# An antibody against the loop surface of a cold shock domain

The surface this binder covers is mostly loop: an exposed stretch of small and acidic residues, with a tyrosine on one side and the hydrophobic end of the chain on the other. It belongs to a cold shock domain-containing protein from Betaproteobacteria, and the binder is an antibody Fv with a heavy chain (HC) and a light chain (LC). Nothing here has been tested in an assay: all structures and effects on binding are a model's predictions.

Target sequence: MANARYRGILNAYNPVKGIGFIRREKGKDVFVLYSDFVTADGDSAAVVGTQIEFELEEPQSPKGPRAKNVIIVG

Starting design: VH: EVQLVESGGGLVQPGGSLRLSCAASEFTISDYSMSWVRQAPGKGLEWVSVIHRRGVTHYADSVKGRFTISRDSSKNTLYLQMNSLRAEDTAVYYCARFLGRRGFDYWGQGTLVTVSS VL: DIQMTQPPSPLFASVGDRVTITCRASQSIKKYVAWYQQKPGKAPKLLIYKSSTLQSGVPSRFSGSGSETEFTLTISSLQPDDFATYYCQQNLRFPLTFGQGTKVEIK

In silico complex, binder last:
Amino acid sequence: MANARYRGILNAYNPVKGIGFIRREKGKDVFVLYSDFVTADGDSAAVVGTQIEFELEEPQSPKGPRAKNVIIVG
Amino acid sequence: EVQLVESGGGLVQPGGSLRLSCAASEFTISDYSMSWVRQAPGKGLEWVSVIHRRGVTHYADSVKGRFTISRDSSKNTLYLQMNSLRAEDTAVYYCARFLGRRGFDYWGQGTLVTVSS
Amino acid sequence: DIQMTQPPSPLFASVGDRVTITCRASQSIKKYVAWYQQKPGKAPKLLIYKSSTLQSGVPSRFSGSGSETEFTLTISSLQPDDFATYYCQQNLRFPLTFGQGTKVEIK
């Protein structure tokens, strides 16, 4: 089963708490935790401005969209 | 100069448990991602588990729920707790330092785990 | 999960040969492949990462290339020390996966 993958830009990221948001071309910012990164480096390369590939958590939380299987692109 | 020395391997019955240790020298293990990689006799390499600097862990599907990776920074030692062991877990287990997208740059000598009736 | 496929072993070669070992990923891994050399009874040794970057201390006769799904390791002039098994490994994302290995044996 293939899940849809989206792209965005890491708009905010708190490296101490490992919490951030991904800005999309359309839609609300998407919440991301350090543990959602499946990139081999984990969240070590996650800085504001980083290109991000991700899936959306289903079903969507009442708090808003959350990223899953997050990969830092480039 | 960097050294990783595995220990704790041996013969164990199916369903048994074993804890592997990996002592590191010349670097602080909590500053790096650390991993276990195994190799069944005459077979290829299989990644088992990783623990990141921040403590996030990942496991191969074949060991998920049975194996637990951990570390003790005060002893500069990495661990692999292996429970519910199966014949297919028989392998040399390597401890390795993981640099993410730069790969595994240092490896221990390996410790043999044999799961047999 | 991303499968890494190497051709069947062994690959027979003579000292002085140009040896090329291939590796195919089941989906794009960009350039995030590493190559390891392993000799019997020894731990693997990192040769190349990020497809083409040579690890410090590795002889320049080793080189790598490729991107996306197809990658190669090349030994420009095989030396006696190079008879070994070579593994490719994707390290874009978890779970990490290795190819099954390609053994380079004396012809």

Numbering runs sequentially along each chain, and residues without an HC or LC label belong to the target. At the outset, HC Arg54 forms a salt bridge with Asp43, hydrogen-bonds to the backbone of Pro15 and Val16, and lies against Tyr34. HC Arg101 pairs with Asp41, while LC Leu92 and LC Phe94 make backbone hydrogen bonds with Ala40 and Val38.

## CDR-H2 and its neighbours

HC Arg53 only grazes Ser44. What happens if we swap HC Arg53 to Lys?

Prediction: Predicted binding is about the same, so the starting design stays. The lysine also grazes Ser44, and HC Val56 picks up a contact with Ser35. Trading one long, positive side chain for another probably matters little where contact is so light.

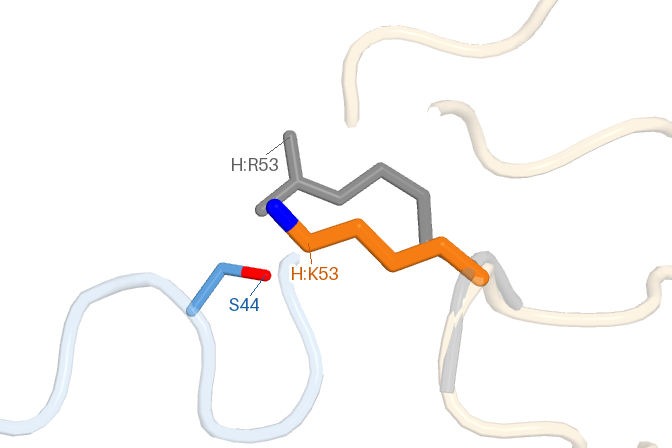
HC Arg53 to Lys beside Ser44, with the old side chain in gray, the new one in orange and the target's residues in blue. Only one of the repeated predictions is pictured each time, with dashes for its possible hydrogen bonds; the discussion ignores those that don't recur across predictions.

Now combine HC Arg53 to Lys with HC Ser33 to Thr, HC His52 to Phe and HC Phe98 to Leu. HC Ser33 has no steady target contact, HC His52 skims Thr39 through Gly42, and HC Phe98 rests on Ala40. How does the combination fare?

Prediction: Predicted affinity increases, and this becomes the best design so far. HC Phe52 settles on Gly42, HC Leu98 only brushes Ala40, and HC Val56 again reaches Ser35. HC Thr33 and HC Lys53 behave like their predecessors. Glycine leaves its backbone exposed to a flat ring, so the phenylalanine may help, but no single swap can take the credit.

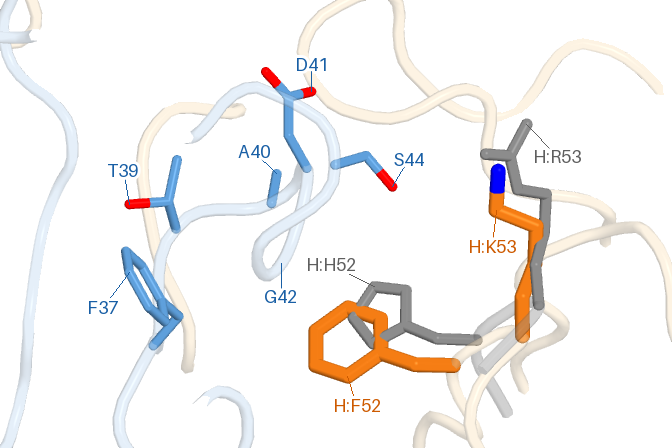
HC His52 to Phe and HC Arg53 to Lys, with Phe37, Thr39 through Gly42, and Ser44.

## CDR-L3 and the rim of the site

LC Arg93 lies against Val38 and Ile71, close to the like charge of Arg5. What does reversing its charge, LC Arg93 to Asp, do?

Prediction: Predicted binding is far weaker, and the swap is dropped. The model can no longer place the antibody with confidence. An arginine is also a long hydrocarbon stalk, and a short, charged aspartate probably cannot cover those hydrophobic residues, whatever it might gain from Arg5.

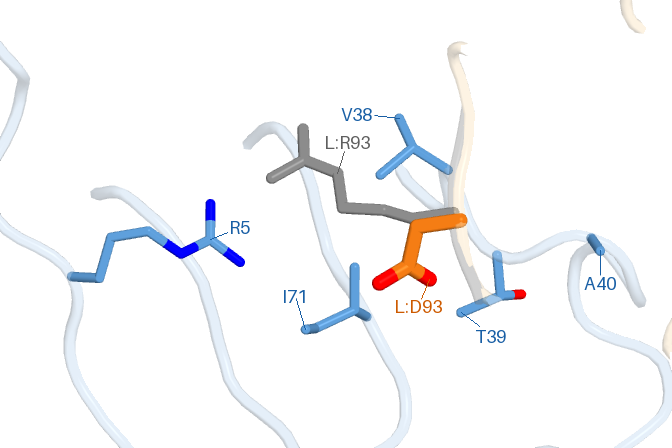
LC Arg93 to Asp, with Arg5, Val38, Thr39, Ala40 and Ile71.

HC Asp31, in CDR-H1, makes no steady contact with the target. Does HC Asp31 to Ser matter?

Prediction: Predicted affinity is essentially unchanged, and the aspartate stays. The serine makes no steady contact either, so this charge is probably too remote to count.

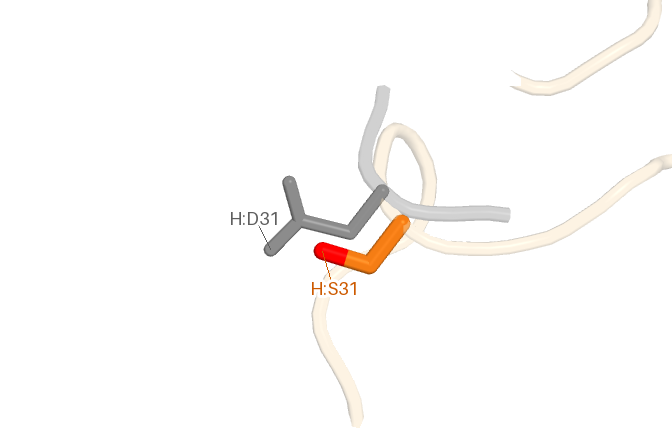
HC Asp31 to Ser, with no target residue near enough to draw.

LC Asn91 just brushes Ala40. What about a nonpolar side chain, LC Asn91 to Val?

Prediction: The design is expected to bind about as well as the best so far, which it does not replace. Valine touches Ala40 just as lightly, apparently adding little to the interface.

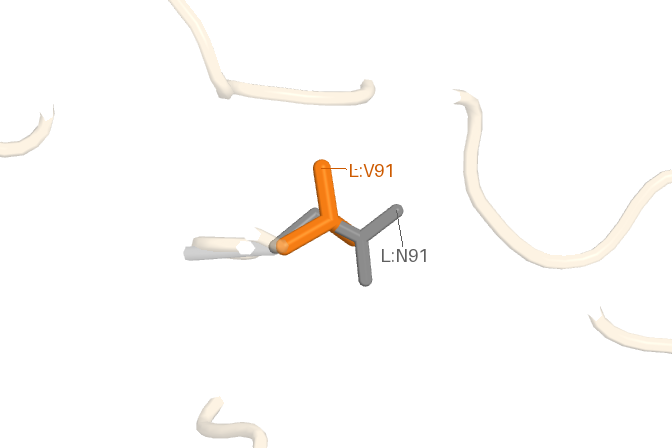
LC Asn91 to Val, shown without target residues.

## The loops around Ala40

HC Gly100, in CDR-H3, makes glancing contact with Ala40 and Asp41. What if it gains a side chain, HC Gly100 to Gln?

Prediction: This is a much poorer predicted binder and is set aside. No reliable bound structure emerges. Glycine fits tight spaces and allows backbone angles that other residues resist, and either property could be needed here.

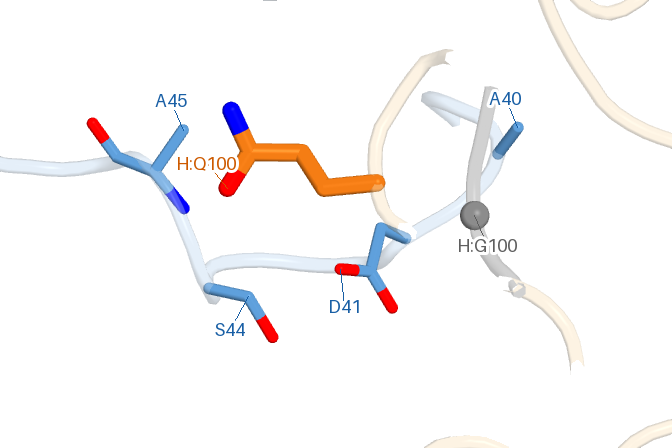
HC Gly100 to Gln, with Ala40, Asp41, Ser44 and Ala45.

Consider HC Gly100 to Leu together with LC Lys30 to Pro, LC Leu92 to Glu and LC Phe94 to Arg. The glycine skims Ala40 and Asp41, and the lysine skims Val73. The leucine bonds to the backbone of Ala40, while the phenylalanine bonds to that of Val38 and covers Thr39 and Ala40. Where does this leave binding?

Prediction: Predicted affinity is far lower, and none of the swaps is kept. The antibody's placement is again uncertain. Losing the glycine may be enough, given the glutamine result, but two new charges beside a largely nonpolar patch and a rigid proline could also contribute.

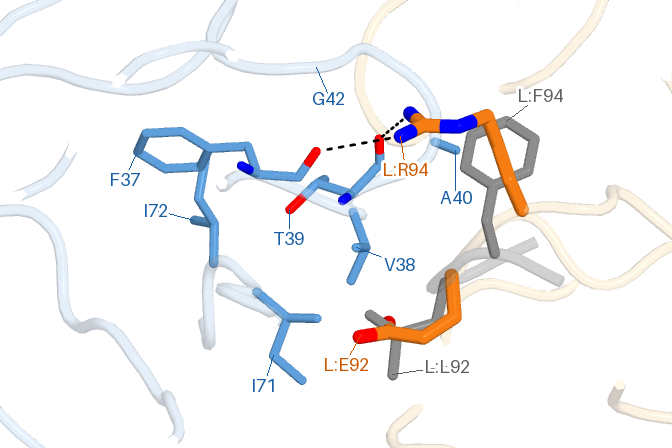
LC Phe94 to Arg and LC Leu92 to Glu, with Phe37 through Ala40, Gly42, Ile71 and Ile72.

LC Phe94 still holds the backbone of Val38, with its ring over Thr39 and Ala40. What follows from LC Phe94 to Leu alone?

Prediction: Predicted binding is stronger, giving a new best design so far. Leucine keeps the backbone bond but gives up the ring's packing. Across the interface, HC Phe52 now also covers Ala40 and Asp41, and HC Thr33 hydrogen-bonds to Asp41, while HC Arg101 loses its contacts with Asp41, salt bridge included. The smaller side chain may let the target loop settle differently between the chains.

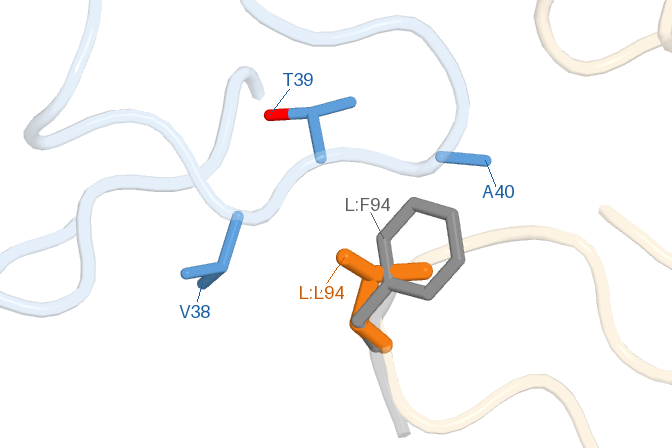
LC Phe94 to Leu, with Val38, Thr39 and Ala40.

Take HC Phe52 to Tyr, HC Arg54 to Met, LC Arg93 to Asn and LC Leu94 to Glu together. HC Phe52 covers Ala40 through Gly42, and HC Arg54 engages Pro15, Val16, Tyr34 and Asp43. LC Arg93 rests on Ile71 near Arg5, and LC Leu94 bonds to the backbone of Val38. What is the net effect?

Prediction: The design is expected to be a far weaker binder and is discarded. The model finds no convincing way to seat it. Methionine cannot supply arginine's salt bridge or side-chain hydrogen bonds, and LC position 93 is again shortened, but the four effects cannot be separated.

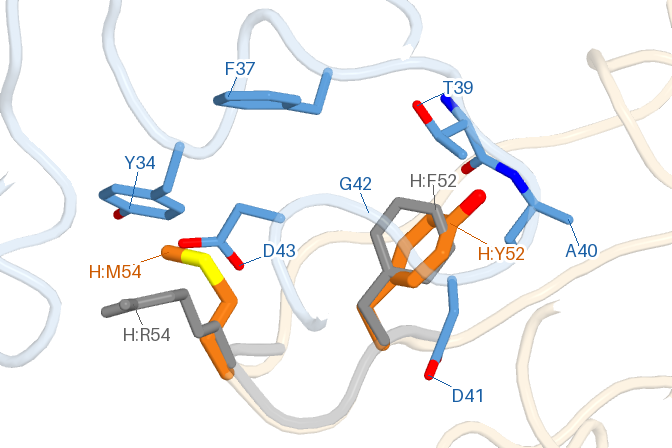
HC Arg54 to Met and HC Phe52 to Tyr laid onto the earlier design's pose, with Tyr34, Phe37 and Thr39 through Asp43.

## Toward the target's C-terminus

HC Leu98 now packs against Ala40, LC Tyr32 hydrogen-bonds to the backbone of Gly74, and LC Leu92 touches Ile71 as well as bonding to Ala40. What comes of HC Leu98 to Tyr, LC Tyr32 to Pro and LC Leu92 to Val?

Prediction: Predicted affinity decreases, so the best design so far stands. HC Tyr98 keeps the Ala40 contact and LC Val92 keeps the backbone bond, but the valine no longer reaches Ile71 and the proline has no steady contact. HC Arg101 loses the packing on Thr39 and the bond to the Ile72 backbone that it had acquired, and LC Arg93 is no longer near Arg5. A looser hold on the target's C-terminal end is a plausible cause.

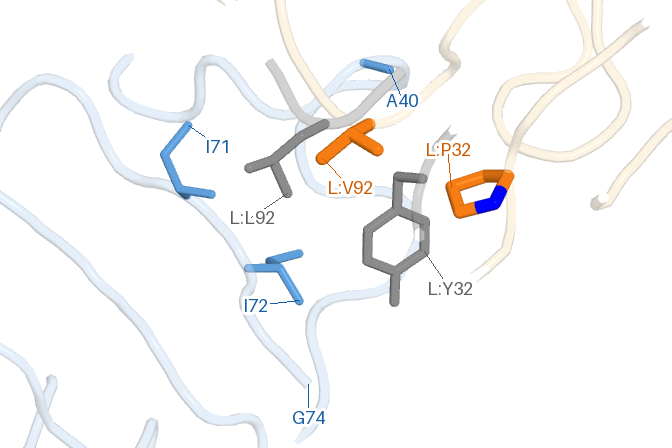
LC Leu92 to Val and LC Tyr32 to Pro, with Ala40, Ile71, Ile72 and Gly74.

LC Asn91 still only grazes Ala40. How does LC Asn91 to Val do in the present background, with leucine at LC position 94?

Prediction: This time it yields a better predicted binder and is carried forward. The valine's contact with Ala40 remains faint, so the contacts do not explain the gain. A swap's effect can depend on its neighbours.

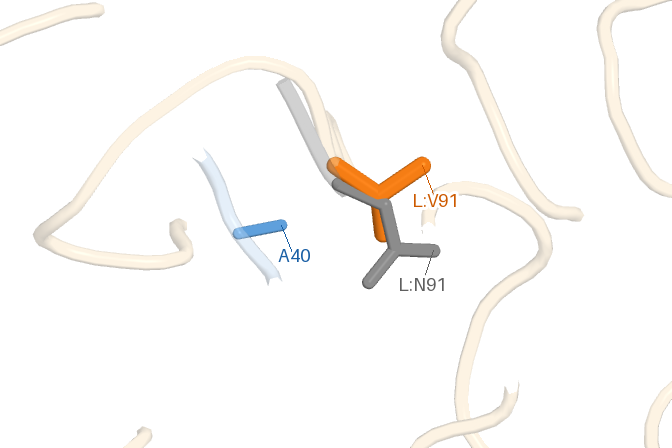
LC Asn91 to Val beside Ala40.

LC Lys30 sits near the like charge of Arg7, while HC Leu99 and LC Lys31 have no steady target contact. What do HC Leu99 to Asn, LC Lys30 to Ser and LC Lys31 to Asn do together?

Prediction: Predicted affinity is higher, and all three swaps join the best design so far. None of the new residues touches the target steadily, though LC Leu94 now packs against Val38. Removing positive charge near Arg7 may relieve repulsion, but that swap is not tested alone.

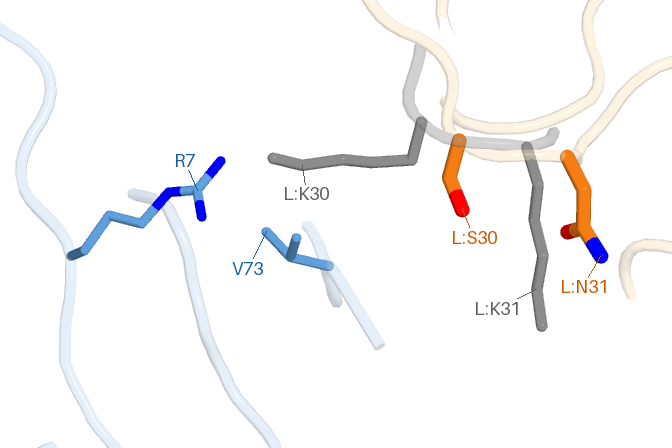
LC Lys30 to Ser and LC Lys31 to Asn, with Arg7 and Val73.

## The periphery and CDR-H2

HC Asp31, LC Val33 and LC Ser51 all lack steady contact with the target. What happens with HC Asp31 to Ser, LC Val33 to Leu and LC Ser51 to Ala?

Prediction: Predicted binding holds about level, and the swaps are not adopted. The replacements also stay clear of the target, which probably explains the indifference.

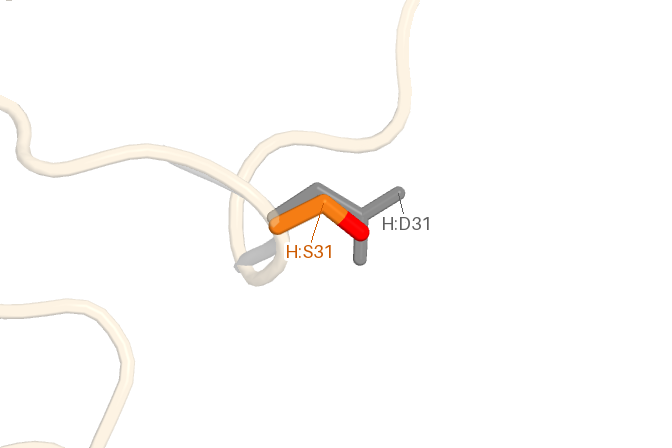
HC Asp31 to Ser, with no target residue within drawing range.

Effects in a group can cancel. What does LC Val33 to Leu, at a position out of steady contact, do on its own?

Prediction: Predicted affinity is again much the same, and the valine remains. Leucine gains no steady contact, so the position seems to tolerate either hydrophobic residue.

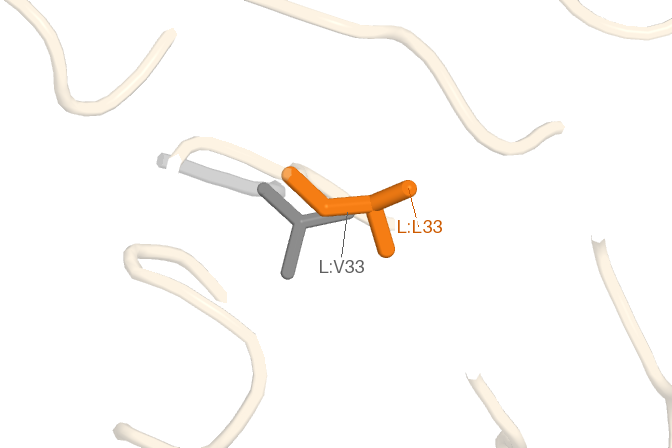
LC Val33 to Leu, with no target residue close by.

HC Phe52 lies across Ala40, Asp41 and Gly42. What if it is trimmed, HC Phe52 to Ala?

Prediction: Predicted binding is far weaker, so the phenylalanine is retained. Alanine makes no steady contact, and the loss spreads: LC Leu92 loses its backbone bond with Ala40, and LC Leu96 its packing on the same residue. The ring likely holds the target loop where the LC can grip it.

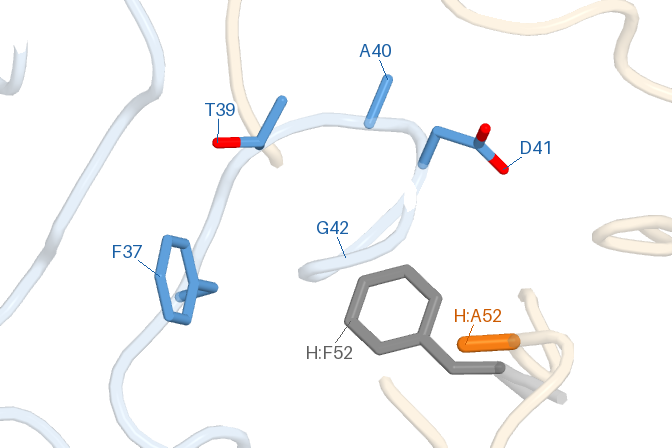
HC Phe52 to Ala, with Phe37 and Thr39 through Gly42.

## The whole interface

The best design overall is the one completed by the swaps at HC position 99 and LC positions 30 and 31. It carries HC Thr33, Phe52, Lys53, Leu98 and Asn99, with LC Ser30, Asn31, Val91 and Leu94. It is a far better predicted binder than the start, and its interface is modelled with confidence.

Final design: VH: EVQLVESGGGLVQPGGSLRLSCAASEFTISDYTMSWVRQAPGKGLEWVSVIFKRGVTHYADSVKGRFTISRDSSKNTLYLQMNSLRAEDTAVYYCARLNGRRGFDYWGQGTLVTVSS VL: DIQMTQPPSPLFASVGDRVTITCRASQSISNYVAWYQQKPGKAPKLLIYKSSTLQSGVPSRFSGSGSETEFTLTISSLQPDDFATYYCQQVLRLPLTFGQGTKVEIK

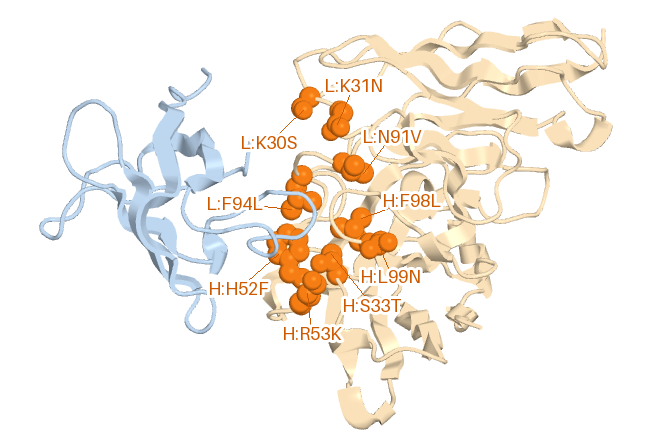
The final complex, with the target in pale blue, the binder in pale orange and side chains that differ from the start as orange spheres.

What does this target want from a binder? The predictions favor enclosing the loop from Val38 to Gly42 with nonpolar side chains: a phenyl ring at HC position 52, and leucines at HC position 98 and LC positions 92, 94 and 96. The backbones of LC positions 92 and 94 should stay bonded to Ala40 and Val38. Leucine is preferred to phenylalanine at LC position 94, and with it in place, valine to asparagine at LC position 91.

Around that core, the best design uses three arginines, of which only LC Arg93 is tested alone. HC Arg54 pairs with Asp43, binds the Pro15 and Val16 backbone, and joins HC Val56 against Tyr34. HC Arg101 binds the backbone of Ile72 and Gly74, and LC Arg93 lays its long side chain on Ile71.

The predictions argue against adding a side chain at HC Gly100, trimming HC Phe52 to alanine, or putting aspartate at LC position 93 to court Arg5. More tentatively, since the evidence comes from grouped swaps, they favor keeping charges out of LC positions 92 and 94 and positive charge away from Arg7.